# Substitutions in a minibinder against a cell wall assembly protein

The target was a cell wall assembly protein.

Target sequence: MENLLNDISEKAIKSKDFNFTPEQIKNNWLGNIPASEKQISEAENKLNIRFPADYKEFLRITNGFSAPNDVEPSFENIENIDYLKNVDEFILEAYSLVELENAIIVGGISEEQYFLLLPPKAKNEKWKYWKFANWMAGEQPFENLKEYFEDVLEFVNKKVTE

Starting binder: PSEEEIERAKEIVAALGEMVGEMLRGLREESDMDRKPLRRLRYMELYVERLSEEIDEEEFRRMAEELMRNLKRAIDILEEKLARQ

Backbone model:
């Protein structure tokens, strides 16, 4: 995970196709200081749910991650995540997708592209990982965060070689 | 992917096609432009590319190819308009 986020950061900043802060450019990094175990446990208690292990691994690397381009969401600081229904009041009404009822928004708050974690409905079900724009009824599912960030790196590499 | 998933993908691509068609008609008019439509068109382009990697069904392929052509046309027109501002 950490090497993957470093590669994304390096490639996105070198592309010069998107604006980054002077600090991001200086540090060659789109992430933040890691979340503490206390911050993670407090967020789990607040939302009354245990997060998937790979999302907690991501938080231990970085508490949030800036979008590398204009088609990806910015991942939120753990303090700002919430259930999607509390952030976007009309999303459930706009789209008749039962999966959104318990979705947790972990990226794209105040943006048009969300990243959602969907809790399992039963013990034997897996967490779902959706990239989801708030202006269209079409999800982009991923198996886990590694698959998502691998896809991001592939796209960023493709744009660098153009 | 299941037959149900393929039919849902077709419904989404058809809805995107209508959105892009309306946008192309609006782009023929000389009006002020912002960057928000460009981000959405690039998002749609990426979305359709990913679906096309997973779905190998003839009707979907035709719909996706037509949408991709219109997306690229709309992106080109919008980029040219923004460059003149």
């Amino acid at each position: 995970m950490e090497n993957l986020l470093n590669d994304i950061s390096e490639k996105a900043i070198k592309s010069k196709d998107f604006n980054f802060t002077p600090e991001q450019i200086k540090n060659n990094w789109l992430g933040n200081i890691p979340a503490s175990e206390k911050q993670i446990s407090e967020a789990e208690n607040k939302l009354n749910i245990r997060f998937p292990a790979d999302y907690k691994e991501f938080l231990r690397i970085t508490n949030g991650f800036s979008a590398p381009n204009d088609v990806e969401p910015s991942f939120e600081n753990i303090e700002n995540i919430d259930y999607l229904k509390n952030v976007d009041e009309f999303i459930l009404e706009a789209y008749s997708l039962v999966e959104l009822e318990n979705a947790i928004i972990v990226g794209g708050i105040s943006e048009e592209q969300y990243f959602l974690l969907l809790p399992p409905k039963a013990k034997n079900e897996k967490w779902k990982y959706w990239k989801f724009a708030n202006w269209m009824a079409g999800e982009q599912p991923f198996e886990n965060l590694k698959e998502y960030f691998e896809d991001v790196l592939e796209f960023v590499n493709k744009k660098v070689t153009e | 992917p299941s037959e149900e998933e393929i039919e849902r993908a077709k419904e989404i691509v058809a809805a995107l096609g209508e959105m892009v068609g309306e946008m192309l008609r609006g782009l023929r008019e000389e009006s002020d432009m912002d960057r928000k439509p460009l981000r959405r068109l690039r998002y749609m382009e990426l979305y359709v590319e990913r679906l096309s990697e997973e779905i190998d069904e003839e009707e979907f392929r035709r719909m996706a190819e037509e949408l991709m052509r219109n997306l690229k046309r709309a992106i080109d027109i919008l980029e040219e308009k923004l460059a003149r501002q």

All structures and binding effects described here were predicted by computation, not measured in experiments.

## 1. p.Asp32Pro

Binder Asp32 lay in a loop, without steady target contact. With p.Asp32Pro, predicted binding rose over the starting design, and this mutant became the best design so far. Proline made no steady contact either, but its restricted backbone may have stiffened the loop.

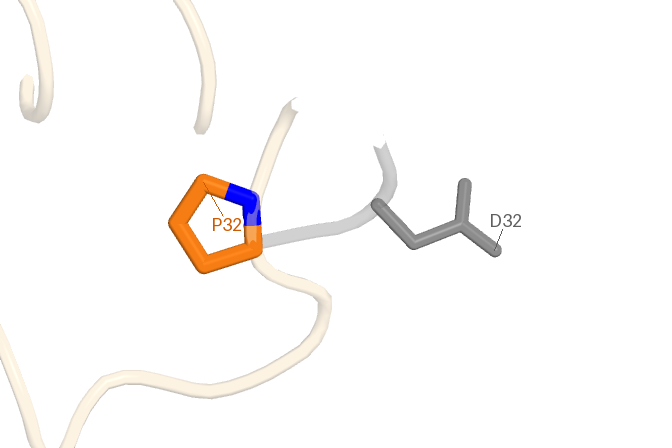
The p.Asp32Pro site, with the old side chain gray and the new one orange; target residues, blue in other close-ups, are too distant to appear. Only one of the repeated predictions is pictured each time, with dashes for its possible hydrogen bonds; the discussion ignores those that don't recur across predictions.

## 2. p.Ile12Leu/p.Tyr43Trp

Binder Ile12, in helix 1, touched target Gly138. Binder Tyr43, in helix 2, nestled among target Val71, Gln113, Lys131, Ala133, Trp135 and Met136, hydrogen-bonding to the Ala133 backbone. The pair left a much weaker predicted binder and was discarded. No reliable binding position emerged. Tryptophan may have been too bulky for the pocket, although neither substitution was isolated.

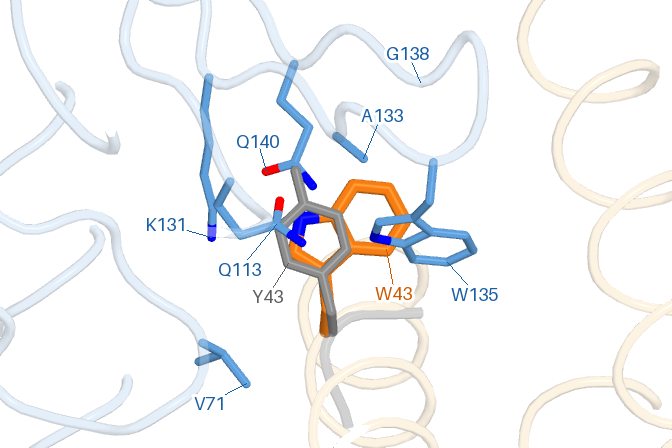
Binder p.Tyr43Trp with nearby target residues, including Val71, Lys131 and Trp135.

## 3. p.Lys36Ala

Binder Lys36, in helix 2, rested against target Glu112. Following p.Lys36Ala, the modelled complex was less stable, and the mutant was dropped. Alanine kept no steady contact, so losing a long, positive side chain beside the glutamate probably explained the decline.

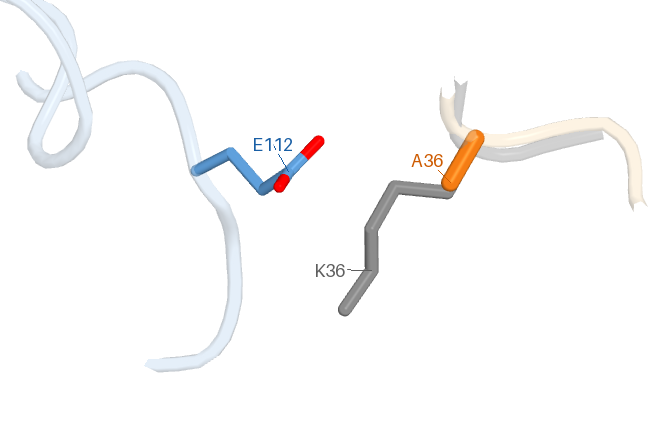
Binder p.Lys36Ala beside target Glu112.

## 4. p.Lys36Ala/p.Pro37Asp

This mutant replaced both binder Lys36, the neighbor of target Glu112, and Pro37, which had no steady target contact. The pair was expected to strengthen the complex and was carried forward. Neither new residue engaged the target. Because p.Lys36Ala alone had been unfavorable, the gain pointed to p.Pro37Asp, perhaps because removing proline relaxed helix 2.

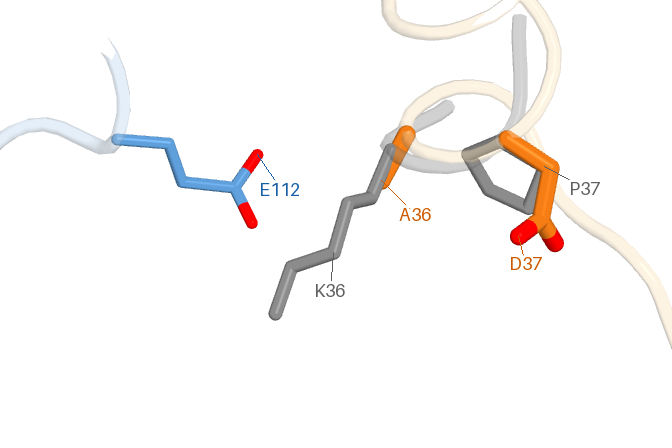
Binder p.Lys36Ala/p.Pro37Asp near target Glu112.

## 5. p.Arg40Gly/p.Glu53Asp

In binder helix 2, Arg40 formed a salt bridge with target Glu112 and leaned on target Trp135, while Glu53 only grazed target Lys158. Predicted binding fell sharply against the best design so far, which was retained. The mutant could not be placed with confidence. Glycine was the likelier cause, since it removed both arginine interactions and tends to loosen helices.

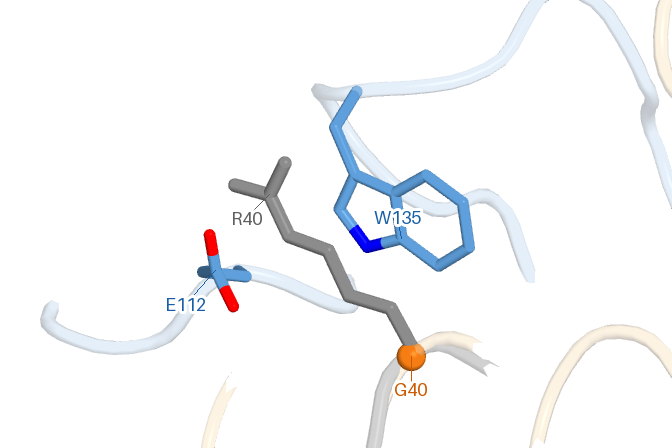
Binder p.Arg40Gly, laid onto the earlier design's pose, with target Glu112 and Trp135.

## 6. p.Leu46Lys

Binder Leu46, in helix 2, made hydrophobic contact with target Val71 and Phe155. The substitution left a stronger predicted binder and was kept. Lysine still touched Phe155 and added salt bridges to target Glu72 and Asp151. These apparently outweighed both the lost Val71 contact and the nearby positive charge of target Lys131.

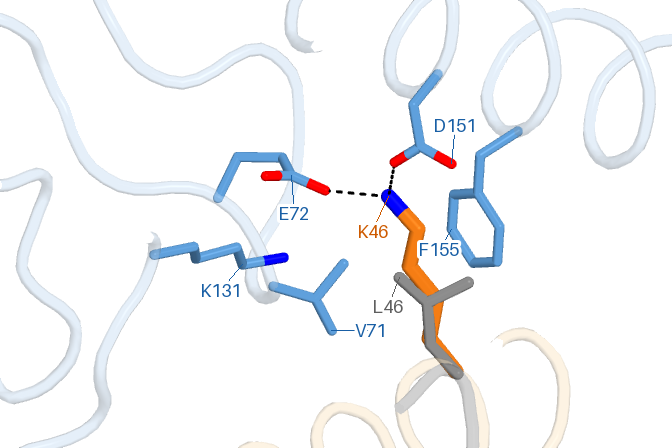
Binder p.Leu46Lys among target Val71, Glu72, Lys131, Asp151 and Phe155.

## 7. p.Arg8Lys/p.Arg42Gln/p.Glu49Asp

Binder Arg8 (helix 1), Arg42 and Glu49 (both helix 2) formed salt bridges with target Glu139, Asp70 and Lys158, respectively. Following these substitutions, the computed complex was less stable, and none was kept.

Lys8 preserved its bridge, Gln42 turned to target Phe155 and Lys159, and the shorter Asp49 lost contact. The binder shifted, parting its Arg39 from target Glu112 and its Tyr43 from target Gln113 and Lys131. The new contacts seemingly did not offset these losses.

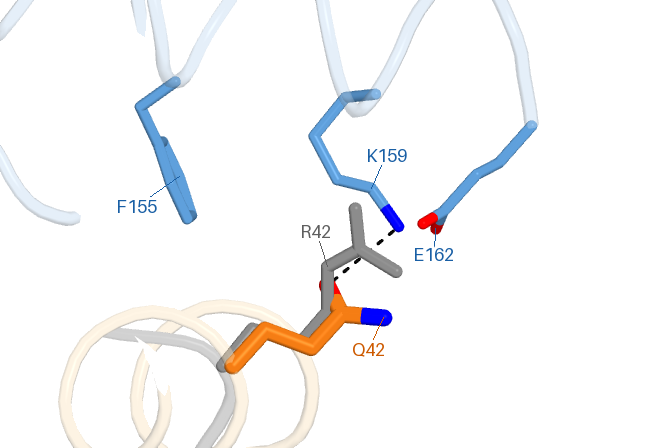
Binder p.Arg42Gln with target Phe155, Lys159 and Glu162, the old binder laid onto the new pose.

## 8. p.Arg8Lys

Binder Arg8, the partner of target Glu139, was next replaced alone. This was expected to leave the complex about as strong, and arginine stayed. Lysine maintained the salt bridge, although binder Tyr47 lost its hydrogen bond to the Glu139 backbone. The previous mutant's decline therefore probably involved position 42 or 49.

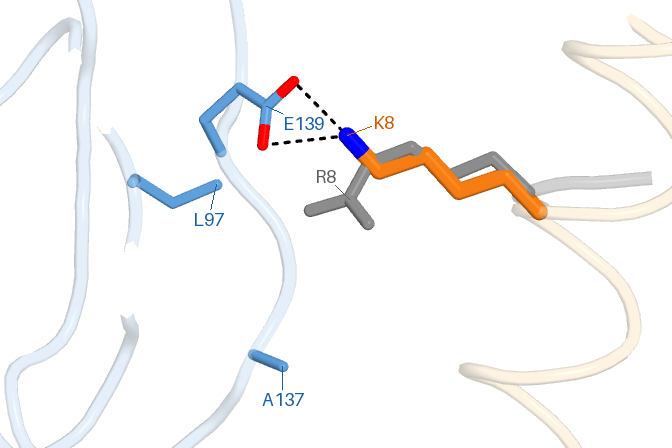
Binder p.Arg8Lys near target Leu97, Ala137 and Glu139.

## 9. p.Arg40Ile/p.Tyr43Gly/p.Glu49Lys

Binder Arg40 engaged target Glu112 and Trp135, Tyr43 filled the adjoining pocket, and Glu49 paired with target Lys158. Predicted binding dropped far below the best design so far, and the mutant was rejected. Its placement on the target was uncertain. Emptying the pocket and removing two salt-bridge partners could each have contributed.

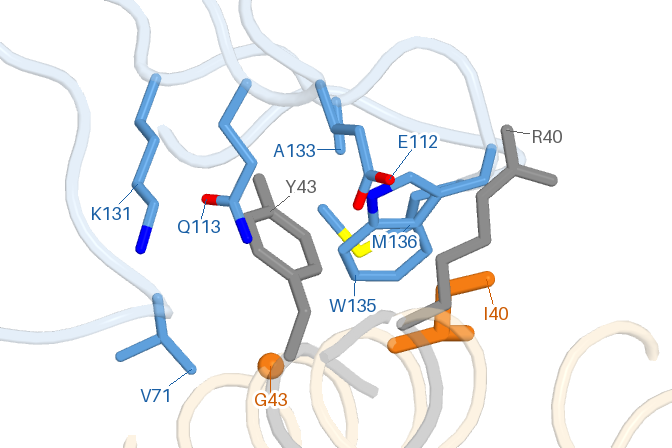
Binder p.Tyr43Gly and p.Arg40Ile with target residues including Val71, Glu112 and Trp135.

## 10. p.Leu16Arg/p.Tyr43Thr

Binder Leu16, in helix 1, lay against target Met136, which also bordered the pocket holding binder Tyr43. The pair left a far weaker predicted binder and was set aside. Arg16 kept the Met136 contact and hydrogen-bonded to the target's Gly138 backbone. Thr43, however, reached only target Trp135, and binder Tyr47 lost its hold on target Met136, Gly138 and Glu139. Threonine was probably too small for the pocket.

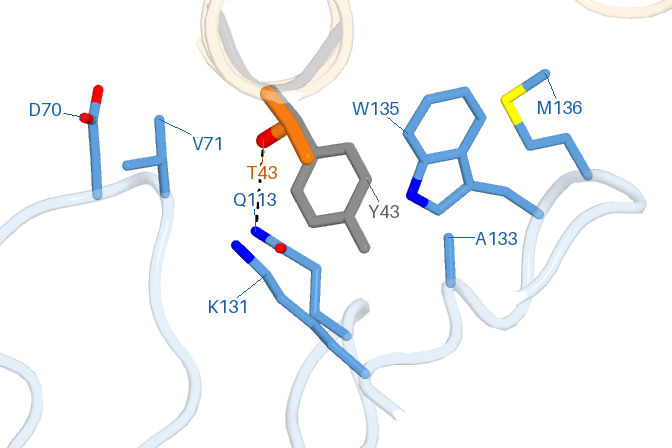
Binder p.Tyr43Thr with target residues including Val71, Trp135 and Met136.

## 11. p.Tyr43Leu

Binder Tyr43, reaching from target Val71 across to Met136, was now replaced alone. Following p.Tyr43Leu, the modelled complex was much less stable, so tyrosine remained. Leucine touched only target Val71 and Gln113. Hydrophobicity alone was evidently insufficient: the pocket seemed to require tyrosine's flat shape and reach, and possibly its hydroxyl.

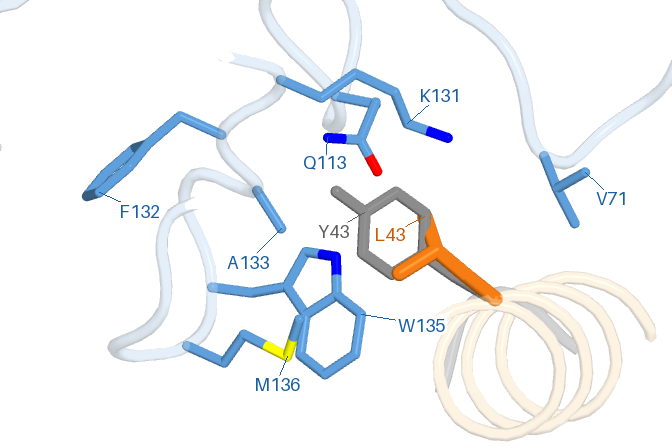
Binder p.Tyr43Leu with target residues including Val71, Gln113 and Trp135.

## 12. p.Arg39His

Binder Arg39, in helix 2, touched target Asp70 and formed a salt bridge with target Glu112. The substitution was expected to weaken the complex and was not adopted. Histidine hydrogen-bonded to Asp70 but did not bridge to Glu112. The binder moved, breaking the salt bridge between its Arg42 and Asp70 and rearranging its Tyr43 contacts. A shorter, mostly neutral side chain may have suited this arrangement of acidic loops less well.

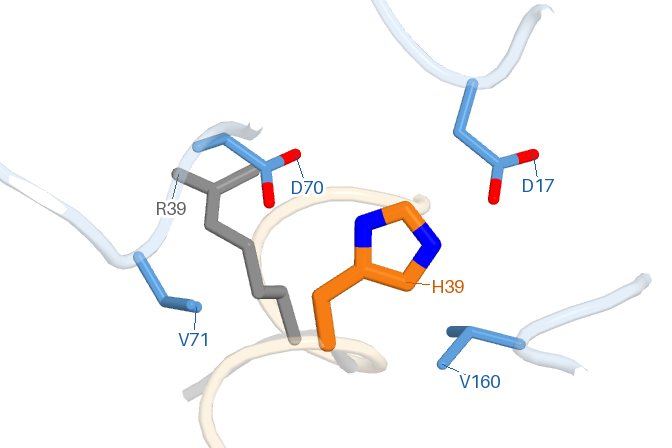
Binder p.Arg39His with target Asp17, Asp70 and Val71, the old binder laid onto the new pose.

## 13. p.Arg8Glu/p.Glu49Tyr

Binder Arg8 and Glu49 formed salt bridges with target Glu139 and Lys158, respectively. Predicted binding stayed roughly level with the best design so far, which was retained. Glu8 had no steady contact, while Tyr49 hydrogen-bonded to Lys158. Neither bridge appeared essential, although opposing effects could have cancelled.

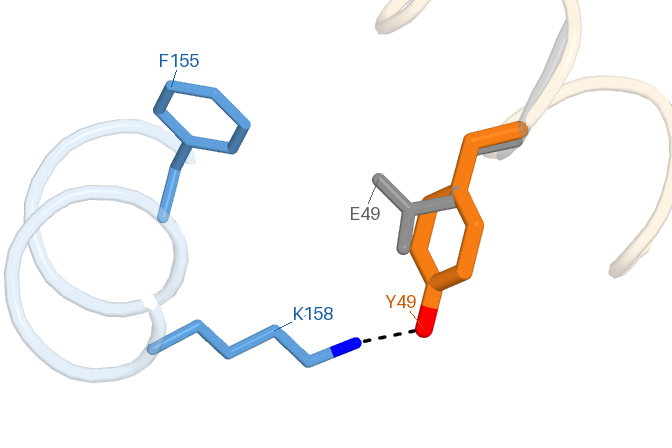
Binder p.Glu49Tyr near target Phe155 and Lys158.

## 14. p.Ile12Leu/p.Met44Arg/p.Arg50Gly

Binder Ile12 touched target Gly138. In binder helix 2, Met44 rested on target Trp135 and Arg50 formed a salt bridge with target Asp151. The three substitutions left a stronger predicted binder and were carried forward together.

Leu12 met target Ala137, Arg44 added a hydrogen bond to the Trp135 backbone while still contacting that residue, and Gly50 had no steady contact. The binder settled differently, with its Arg39 bridging to target Asp70 instead of Glu112 and its Arg42 moving to target Phe155. A closer fit around Trp135 and Ala137 may have helped, but no single substitution could be credited. Leucine's acceptability here further implicated tryptophan in the second mutant.

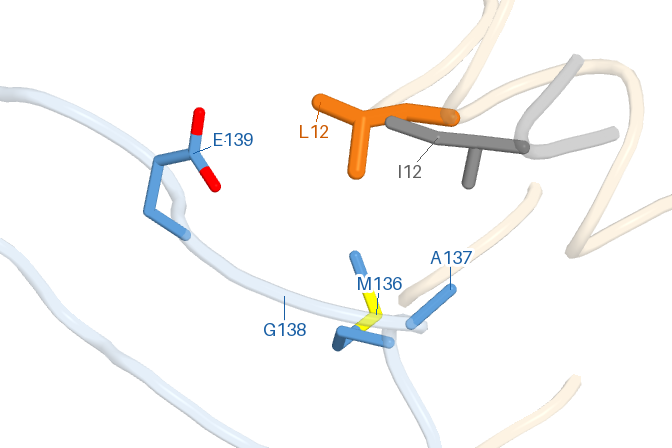
Binder p.Ile12Leu beside target Met136, Ala137, Gly138 and Glu139.

## 15. p.Met19Tyr/p.Arg39Asn

Binder Met19, in helix 1, touched target Trp135 and Ala137, while binder Arg39 paired with target Asp70. Following the substitutions, the computed complex was about equally stable, and neither was kept. Tyr19 preserved both contacts, and Asn39 hydrogen-bonded to target Asp70 and Lys159. These bonds, with a restored bridge from binder Glu49 to target Lys158, may have compensated for the lost charge pair.

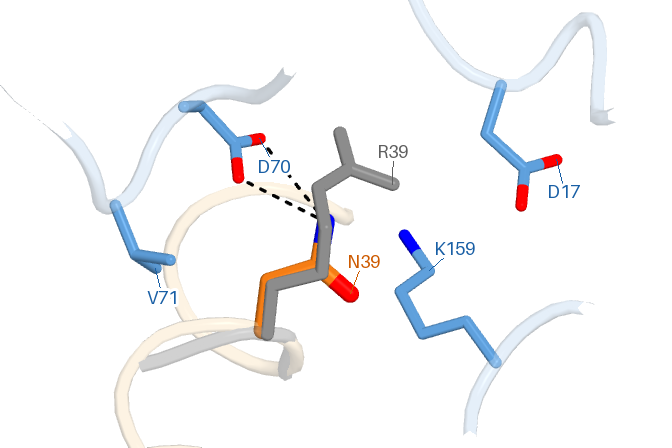
Binder p.Arg39Asn with target Asp17, Asp70, Val71 and Lys159.

## Final design and the target's preferences

Mutant 14 was the best overall, with a confidently modelled interface and far stronger predicted binding than the starting design. It carried p.Ile12Leu/p.Asp32Pro/p.Lys36Ala/p.Pro37Asp/p.Met44Arg/p.Leu46Lys/p.Arg50Gly.

Final binder: PSEEEIERAKELVAALGEMVGEMLRGLREESPMDRADLRRLRYREKYVEGLSEEIDEEEFRRMAEELMRNLKRAIDILEEKLARQ

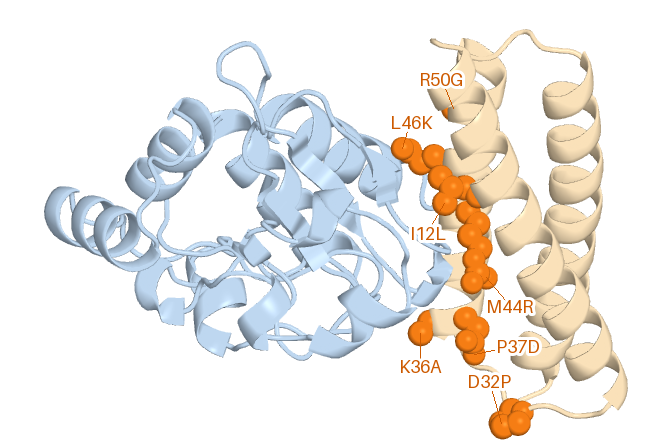
The final complex, with the target pale blue, the binder pale orange and side chains differing from the start as orange spheres.

The predictions favored tyrosine at binder position 43, which finally lay among target Val71, Trp135, Met136 and Phe155 and hydrogen-bonded to target Lys131, Gln140 and Asp151. They also favored long, positive side chains near the target's acidic residues: binder Lys46 at Asp151 and Glu154, Arg39 at Asp70, and probably Arg40 at Glu112.

Binder Leu12, Leu16, Met19 and Tyr47 supplied hydrophobic cover along target Trp135 to Gln140, with binder Arg44 bonding to the Trp135 backbone. Binder positions 8, 19 and 49 appeared more permissive, and Pro32 and Asp37 seemed to help without touching the target.

The predictions argued most strongly against replacing binder Tyr43 or Arg40, since every such mutant fared far worse, although only p.Tyr43Leu was tested alone. They also disfavored histidine at binder position 39 and alanine at 36 without the accompanying Asp37.